Side-chain changes in a minibinder for the glycerol operon regulatory protein

The target is the glycerol operon regulatory protein from Actinomycetes, possibly a single domain of it: MFTSPIRGGSTAPVESIIDSLGECVTPTTDGHDQEIDRETADEADGETADRNGPGRTVLGRVASIMEAFNSGQQVLSLGDLSECTGLPKSTLHRLADQLCQVGWVERDSGGYRVGMRLFELGSLAVEGNRLQEAALPHLQALVTRTGLSAQLAVLDRAEVVYLERVVAGPLRLPTRRGGRQPAYCTALGKALAAFDDEAVHAVTSAGMPQKTANTITRPLALETELRRVREVGVAFDRGEAYEELVCVAAPIRDSGRAIAAVSVTGPVGLMRWGMASEAVRNAADAIRNASFRFRIAGPRI

The starting binder has 75 residues: SEEWILEIESPPNYDMEDLVKMISETLGIDASEIKSSRNKHGLPEFEIIFPSEEEAEEAMEKVKEQIKKESEKDQ

Here is the predicted structure of the unmutated complex.
Amino acid sequence: MFTSPIRGGSTAPVESIIDSLGECVTPTTDGHDQEIDRETADEADGETADRNGPGRTVLGRVASIMEAFNSGQQVLSLGDLSECTGLPKSTLHRLADQLCQVGWVERDSGGYRVGMRLFELGSLAVEGNRLQEAALPHLQALVTRTGLSAQLAVLDRAEVVYLERVVAGPLRLPTRRGGRQPAYCTALGKALAAFDDEAVHAVTSAGMPQKTANTITRPLALETELRRVREVGVAFDRGEAYEELVCVAAPIRDSGRAIAAVSVTGPVGLMRWGMASEAVRNAADAIRNASFRFRIAGPRI
Amino acid sequence: SEEWILEIESPPNYDMEDLVKMISETLGIDASEIKSSRNKHGLPEFEIIFPSEEEAEEAMEKVKEQIKKESEKDQ
Repeated sequence: MFTSPIRGGSTAPVESIIDSLGECVTPTTDGHDQEIDRETADEADGETADRNGPGRTVLGRVASIMEAFNSGQQVLSLGDLSECTGLPKSTLHRLADQLCQVGWVERDSGGYRVGMRLFELGSLAVEGNRLQEAALPHLQALVTRTGLSAQLAVLDRAEVVYLERVVAGPLRLPTRRGGRQPAYCTALGKALAAFDDEAVHAVTSAGMPQKTANTITRPLALETELRRVREVGVAFDRGEAYEELVCVAAPIRDSGRAIAAVSVTGPVGLMRWGMASEAVRNAADAIRNASFRFRIAGPRI
Repeated sequence: SEEWILEIESPPNYDMEDLVKMISETLGIDASEIKSSRNKHGLPEFEIIFPSEEEAEEAMEKVKEQIKKESEKDQ
């Protein structure tokens, strides 16, 4: 009798789990499928998508191509892009050429990589982020105090986006600056969602697949966990995304609403839960205070 | 007469009306004395005018202290 409820979904090798965003098995679309294409009237039958849906527009197809690069592979062939996006190679060749012309993609070693123009544009988003600038010294202090890696993130719909990280020790983390992880199974995500009423619906609606034996997979169980986060003021990841990694996170709050979160992450054997909880709370407070800027100008007549 | 301006720039996710209220109550001034806008980076910005540098500095420290207190309450 089969009794494992998740064997098919969670038995992937560690490499696949790390690459779940990256190997282009499904381009992280979890139901935002890009199979739908009606722009070419000569396409094969079976296309039933909304004419103006994301997967049918030029912009939507471009977005799916760019999302393929979240696979972790720096260079993707035309075949790789076809597998990730579900788009025909002829369509991809045309769109990739156009993306190269505007510098969003660049040719490399028989394939494509993200272009330097996107770095230029993306850096503008970071340039205006005072929270990220204010956080770095406090993330460094967290690493010094705890011996664990420290991270700053924000919530975007159902995922955390890492704004900054300071890595400690030899352990490789599955995260990167600008990378994403699901909110429901991360301490950062739970810290953010607990204090962002609008986010809870997005997080639970995106699906909660089992990643480990410890993953919270039911919306009601997540709500119970978030209630505890609100009561305690910190969130825990007890090996819920990766069995070997545990995290503690504290929200950075404004008037009760979380605007970001800060965490420490490491192997379970190195985590001192009480000290780490206090440290992330203090860091969250310090980062919030440091993100305000004050200036006195004058005299003026 | 001299005008000294205290400029306060907040992180992007703070509610402007809540911050105006906090500054008003902390400094004991009417909300109309607090000019609020978004700066060239799109961040909330507040300006308050004082007749001396000393008063502006004193107000600055009061607001800094209140921000710290508000963070401690949220813990």

The site centres on a target strand, R293 to A297, flanked by loops and helices. The binder's first strand pairs with it through backbone hydrogen bonds, while its second helix covers the target's hydrophobic F294 and I296. Below, residues numbered up to 75 are the binder's, and higher numbers are the target's. Every structure and every effect on binding comes from computation, not experiment.

Candidate 1. L43E and K64I replace a strand leucine lying against the target's R130 and a helix lysine resting on F294. Should the binder carry both, its predicted affinity will hold about steady. E43 stays against R130 and hydrogen-bonds to its backbone, while I64 still covers F294, perhaps as the hydrocarbon part of lysine did. Neither change is kept.

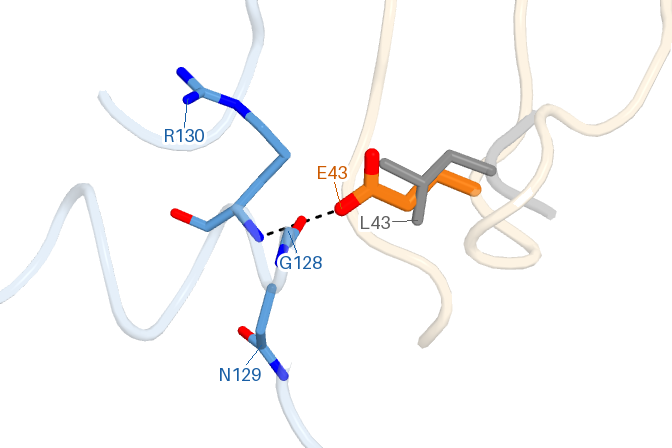
L43E beside the target's G128, N129 and R130, with the old side chain gray, the new one orange and target residues blue. Throughout, dashed lines are the polar contacts of just the one model drawn; the description keeps to bonds found in a majority of the models.

Candidate 2. E70Y replaces a glutamate in the second helix that only grazes the target's R288. Once it is made, the modelled interaction is roughly preserved. Tyrosine merely brushes D254 and S255, probably too lightly to matter, and some contacts elsewhere lapse. E70 stays.

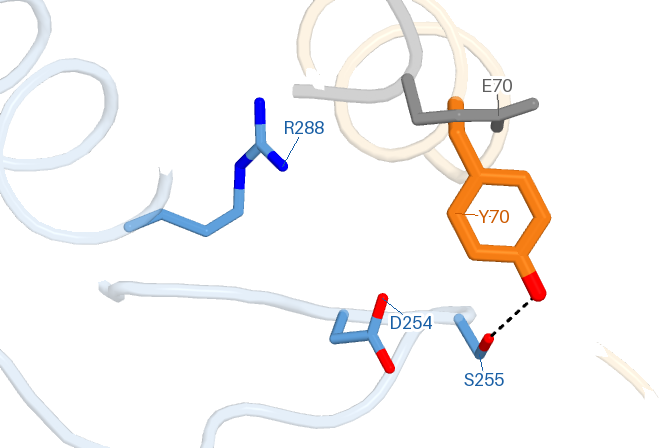
E70Y with the target's D254, S255 and R288.

Candidate 3. Consider P12K, at a loop proline with no consistent target contact. It is predicted to improve binding, and this becomes the best design so far. Lysine makes no lasting contact either, so the contacts do not explain the gain.

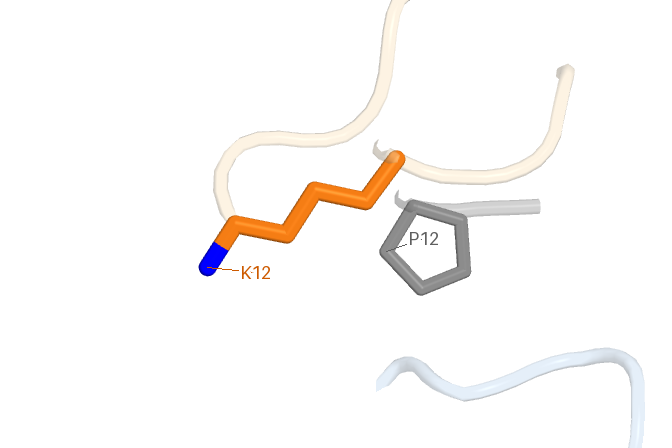
P12K, with no target residue close enough to be drawn.

Candidate 4. P11A alters the neighbouring proline, which sits against the target's S291 and F292. Should the binder carry it, its predicted affinity will fall. Alanine forms backbone hydrogen bonds with R130, L131 and S291 but leaves F292, and Y14 trades its hydrogen bond to R288 for one to S291. Proline's rigid ring may hold the loop in a more favourable shape, and it is retained.

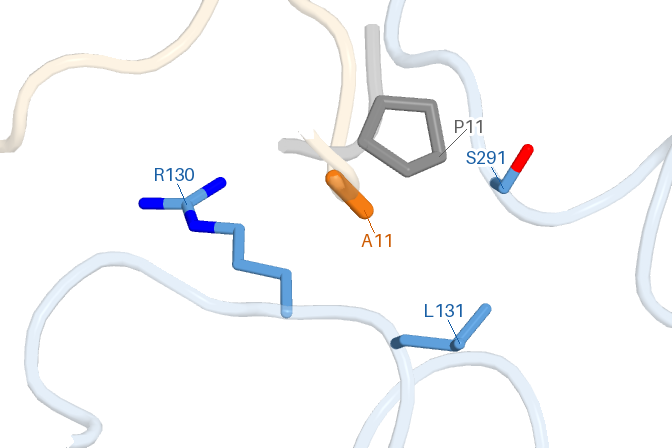
P11A near the target's R130, L131 and S291, with the old binder laid onto the new pose.

Candidate 5. D18Y changes an aspartate in the first helix that has no regular partner on the target. Once it is made, the computed interaction is much as before. The ring reaches S255, but a small polar residue probably offers it little surface to bury. The change is dropped.

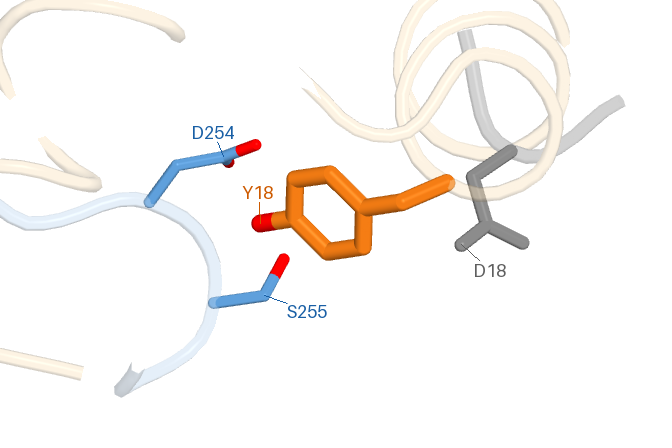
D18Y with the target's D254 and S255.

Candidate 6. Consider P11L with K64Y, replacing the proline against the target's S291 and F292 and the lysine on F294. The pair is predicted to worsen binding and is discarded. L11 touches R130 and S291 through R293 and forms a backbone hydrogen bond with S291, while Y64 stays on F294. Either change could be responsible, though the result echoes P11A in suggesting that added contacts do not replace proline's rigidity.

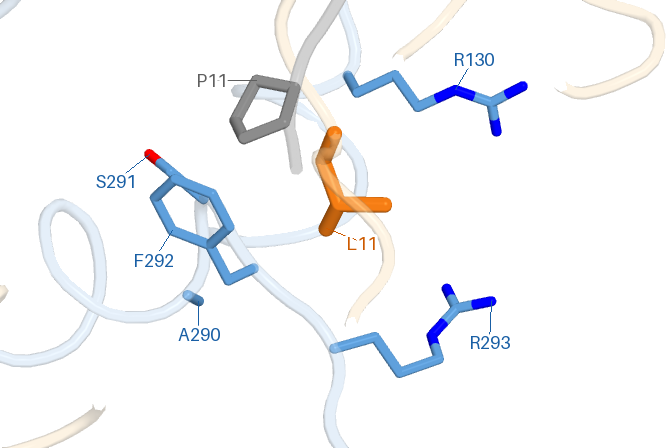
P11L among the target's R130 and A290 through R293, with the old binder laid onto the new pose.

Candidate 7. E9D shortens a strand glutamate that forms a salt bridge with the target's R130 and pairs with the backbone of R293. Should the binder carry it, its expected affinity will drop. Aspartate keeps both interactions and adds a salt bridge to R295, but Y14 loses its hydrogen bond to R288 and I67 leaves N289. The shorter acid may reach the arginines only by shifting the binder. E9 stays.

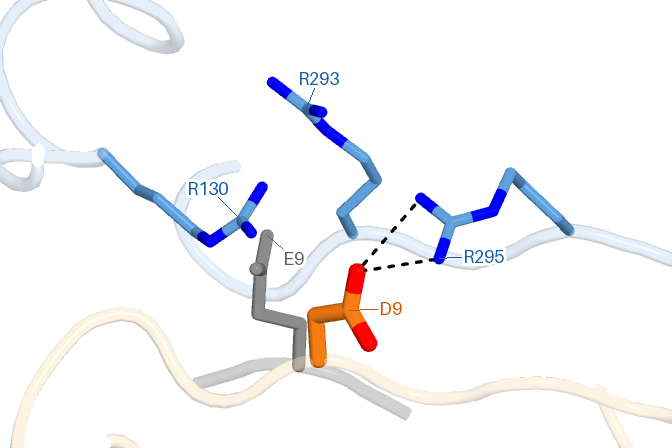
E9D with the target's R130, R293 and R295.

Candidate 8. W4L replaces the strand tryptophan lying on the target's G298 and P299. Once it is made, the predicted interaction is severely undermined. No reliable bound arrangement emerges, so new contacts cannot be described. A broad, flat ring suits the exposed backbone of glycine and the ring of proline, and leucine is probably too small to substitute. W4 stays.

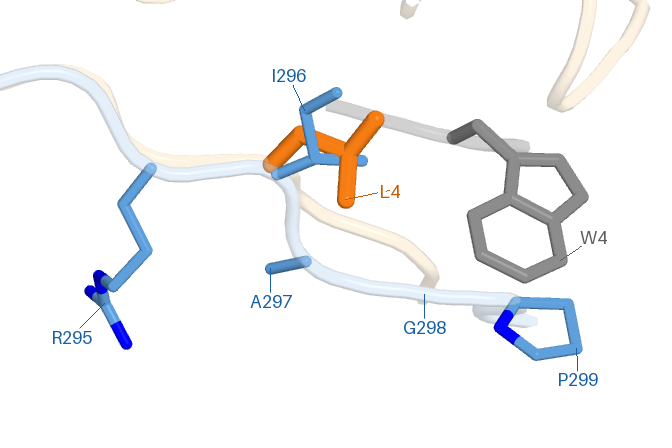
W4L beside the target's R295 through P299, with the variant laid onto the earlier design's pose.

Candidate 9. Consider I5L with E9Q. I5 pairs with the target's A297 backbone and touches R300, while E9 pairs with R293 and bridges to R130. Together the changes are predicted to worsen binding greatly, and neither is kept. The backbone pairing survives, but the R300 contact and the salt bridge go, as do contacts with D285, R288 and N289. Removing an acid from among arginines is a plausible cause, though I5L may contribute.

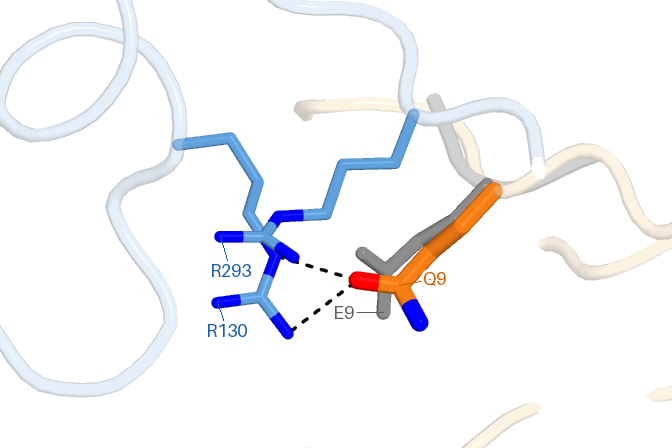
E9Q with the target's R130 and R293.

Candidate 10. E3Q neutralizes a glutamate that lies against the target's R300 and hydrogen-bonds to it, backbone to backbone. Should the binder carry it, its modelled affinity will stay about level. Glutamine loses the packing but keeps the hydrogen bond, suggesting that the main chain matters more than charge here. The change is not adopted.

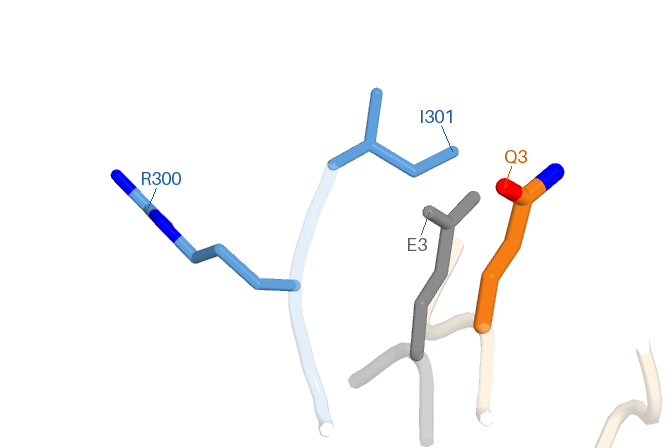
E3Q with the target's R300 and I301.

Candidate 11. A56I and K64G alter helix residues resting on the target's I296 and F294, respectively. Once both are made, the computed interaction is badly weakened, and the binder finds no convincing placement. Isoleucine may crowd a space sized for alanine, while glycine uncovers F294 and tends to destabilize helices. Their effects cannot be separated, and both are dropped.

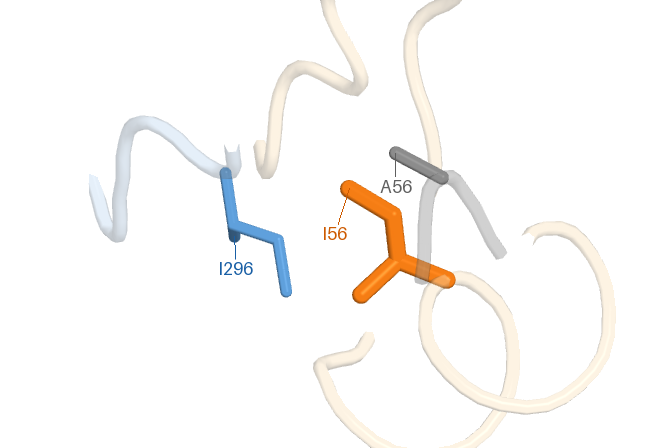
A56I with the target's I296.

Candidate 12. Consider E57Y, at another helix residue touching the target's I296. It is predicted to leave binding essentially alone. Tyrosine also rests on I296, so the hydrocarbon part of glutamate may already give enough cover. E57 stays.

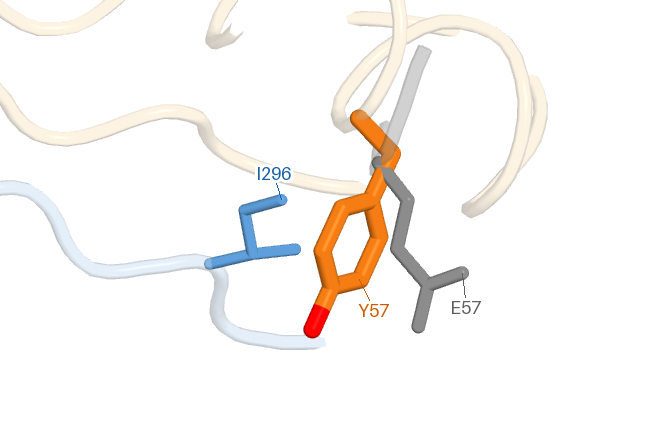
E57Y with the target's I296.

Candidate 13. I5T makes the residue that pairs with the target's A297 and touches R300 smaller and more polar. Should the binder carry it, its predicted affinity will change little. Threonine keeps the pairing, although both it and E3 lose their hold on R300, which therefore seems dispensable. Like isoleucine, threonine branches near the backbone and suits a strand. The change is not kept.

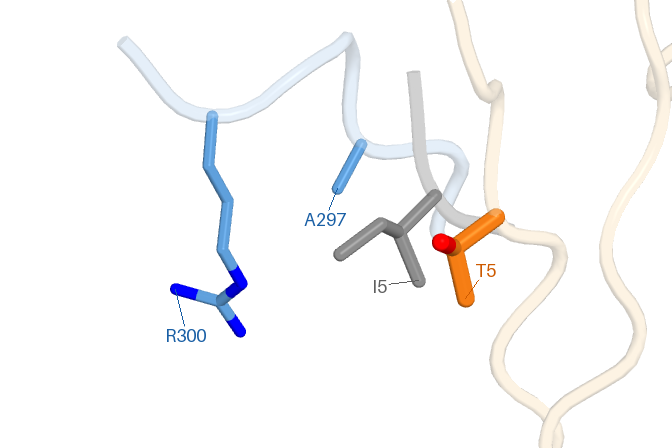
I5T with the target's A297 and R300.

Candidate 14. I8F enlarges a strand residue that lies against the target's F294. Once it is made, the modelled interaction is weakened. Phenylalanine still meets F294, but E7 stops packing against R295, S10 leaves F292 and Y14 loses its hydrogen bond to R288. The ring may be too bulky for the seam between the proteins. I8 stays.

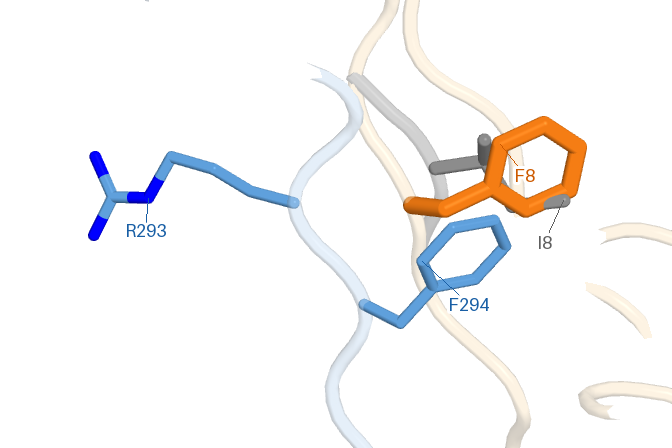
I8F with the target's R293 and F294.

Candidate 15. Consider L43N, at the leucine that now rests on the target's G128. It is predicted to improve binding greatly, giving a new best design so far. Asparagine hydrogen-bonds to the G128 backbone, P11 gains contact with R130 and N13 bonds to R257, although E9 loses its salt bridge to R130. A short amide probably suits this exposed backbone. Polarity alone may not suffice, since the longer, charged glutamate bonded to R130 instead and, alongside K64I, brought no gain.

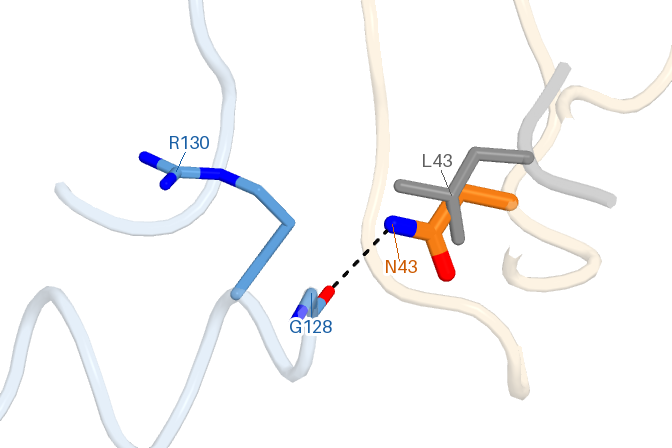
L43N with the target's G128 and R130.

Candidate 16. Y14F and D74R alter two loop residues. Y14 lies against the target's D254, I259, R288 and F292 and hydrogen-bonds to R288, while D74 touches R253. Should the binder carry both, its predicted affinity will rise, and both are kept. F14 retains the packing without the hydroxyl, and S71 now hydrogen-bonds to R288. R74 sits near the like-charged R281, which does not explain a gain. The ring appears to matter more than its hydroxyl, but neither change can be credited alone.

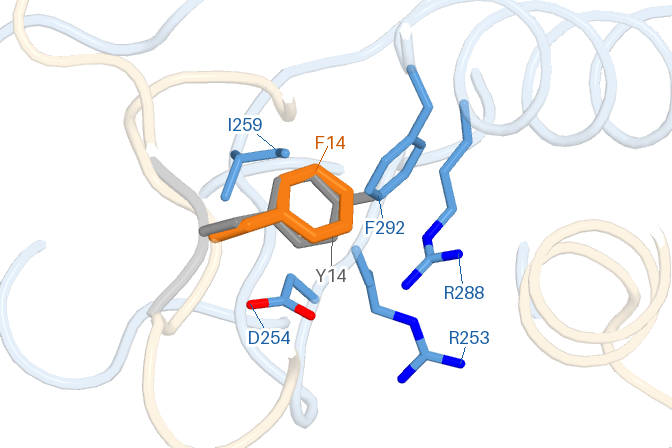
Y14F with the target's R253, D254, I259, R288 and F292.

The best design overall carries P12K, Y14F, L43N and D74R. Its interface is modelled with confidence, and it is predicted to bind far better than the starting design.

Final sequence: SEEWILEIESPKNFDMEDLVKMISETLGIDASEIKSSRNKHGNPEFEIIFPSEEEAEEAMEKVKEQIKKESEKRQ

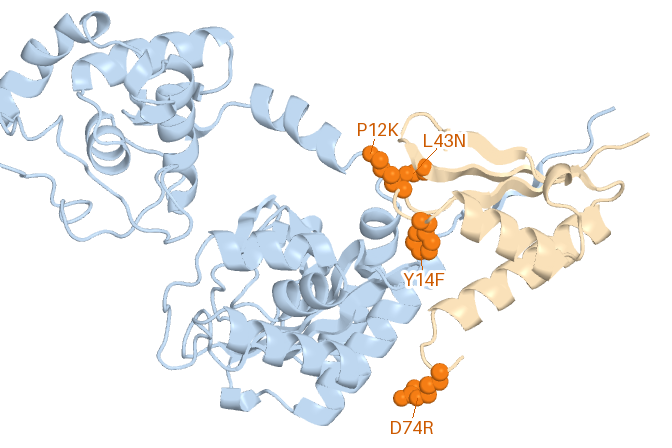
The final complex, with the target pale blue, the binder pale orange and side chains that differ from the start as orange spheres.

Against this target, the predictions favour a binder strand paired with R293, R295 and A297, with glutamates at 7 and 9 facing the arginines and tryptophan at 4 over G298 and P299. The target's F292, F294 and I296 call for closely fitted hydrophobic cover, supplied by I8, P11, an aromatic ring at 14, and A56, M60, V63 and I67 on the helix. Asparagine at 43, bonded to the G128 backbone, gives the clearest predicted gain, and lysine is preferred to proline at 12. Positions 3, 5, 18, 57 and 70 each accept a substitution without benefit. The predictions argue against shrinking W4, enlarging I8, replacing P11 or shortening E9, and against the pairs I5L with E9Q and A56I with K64G.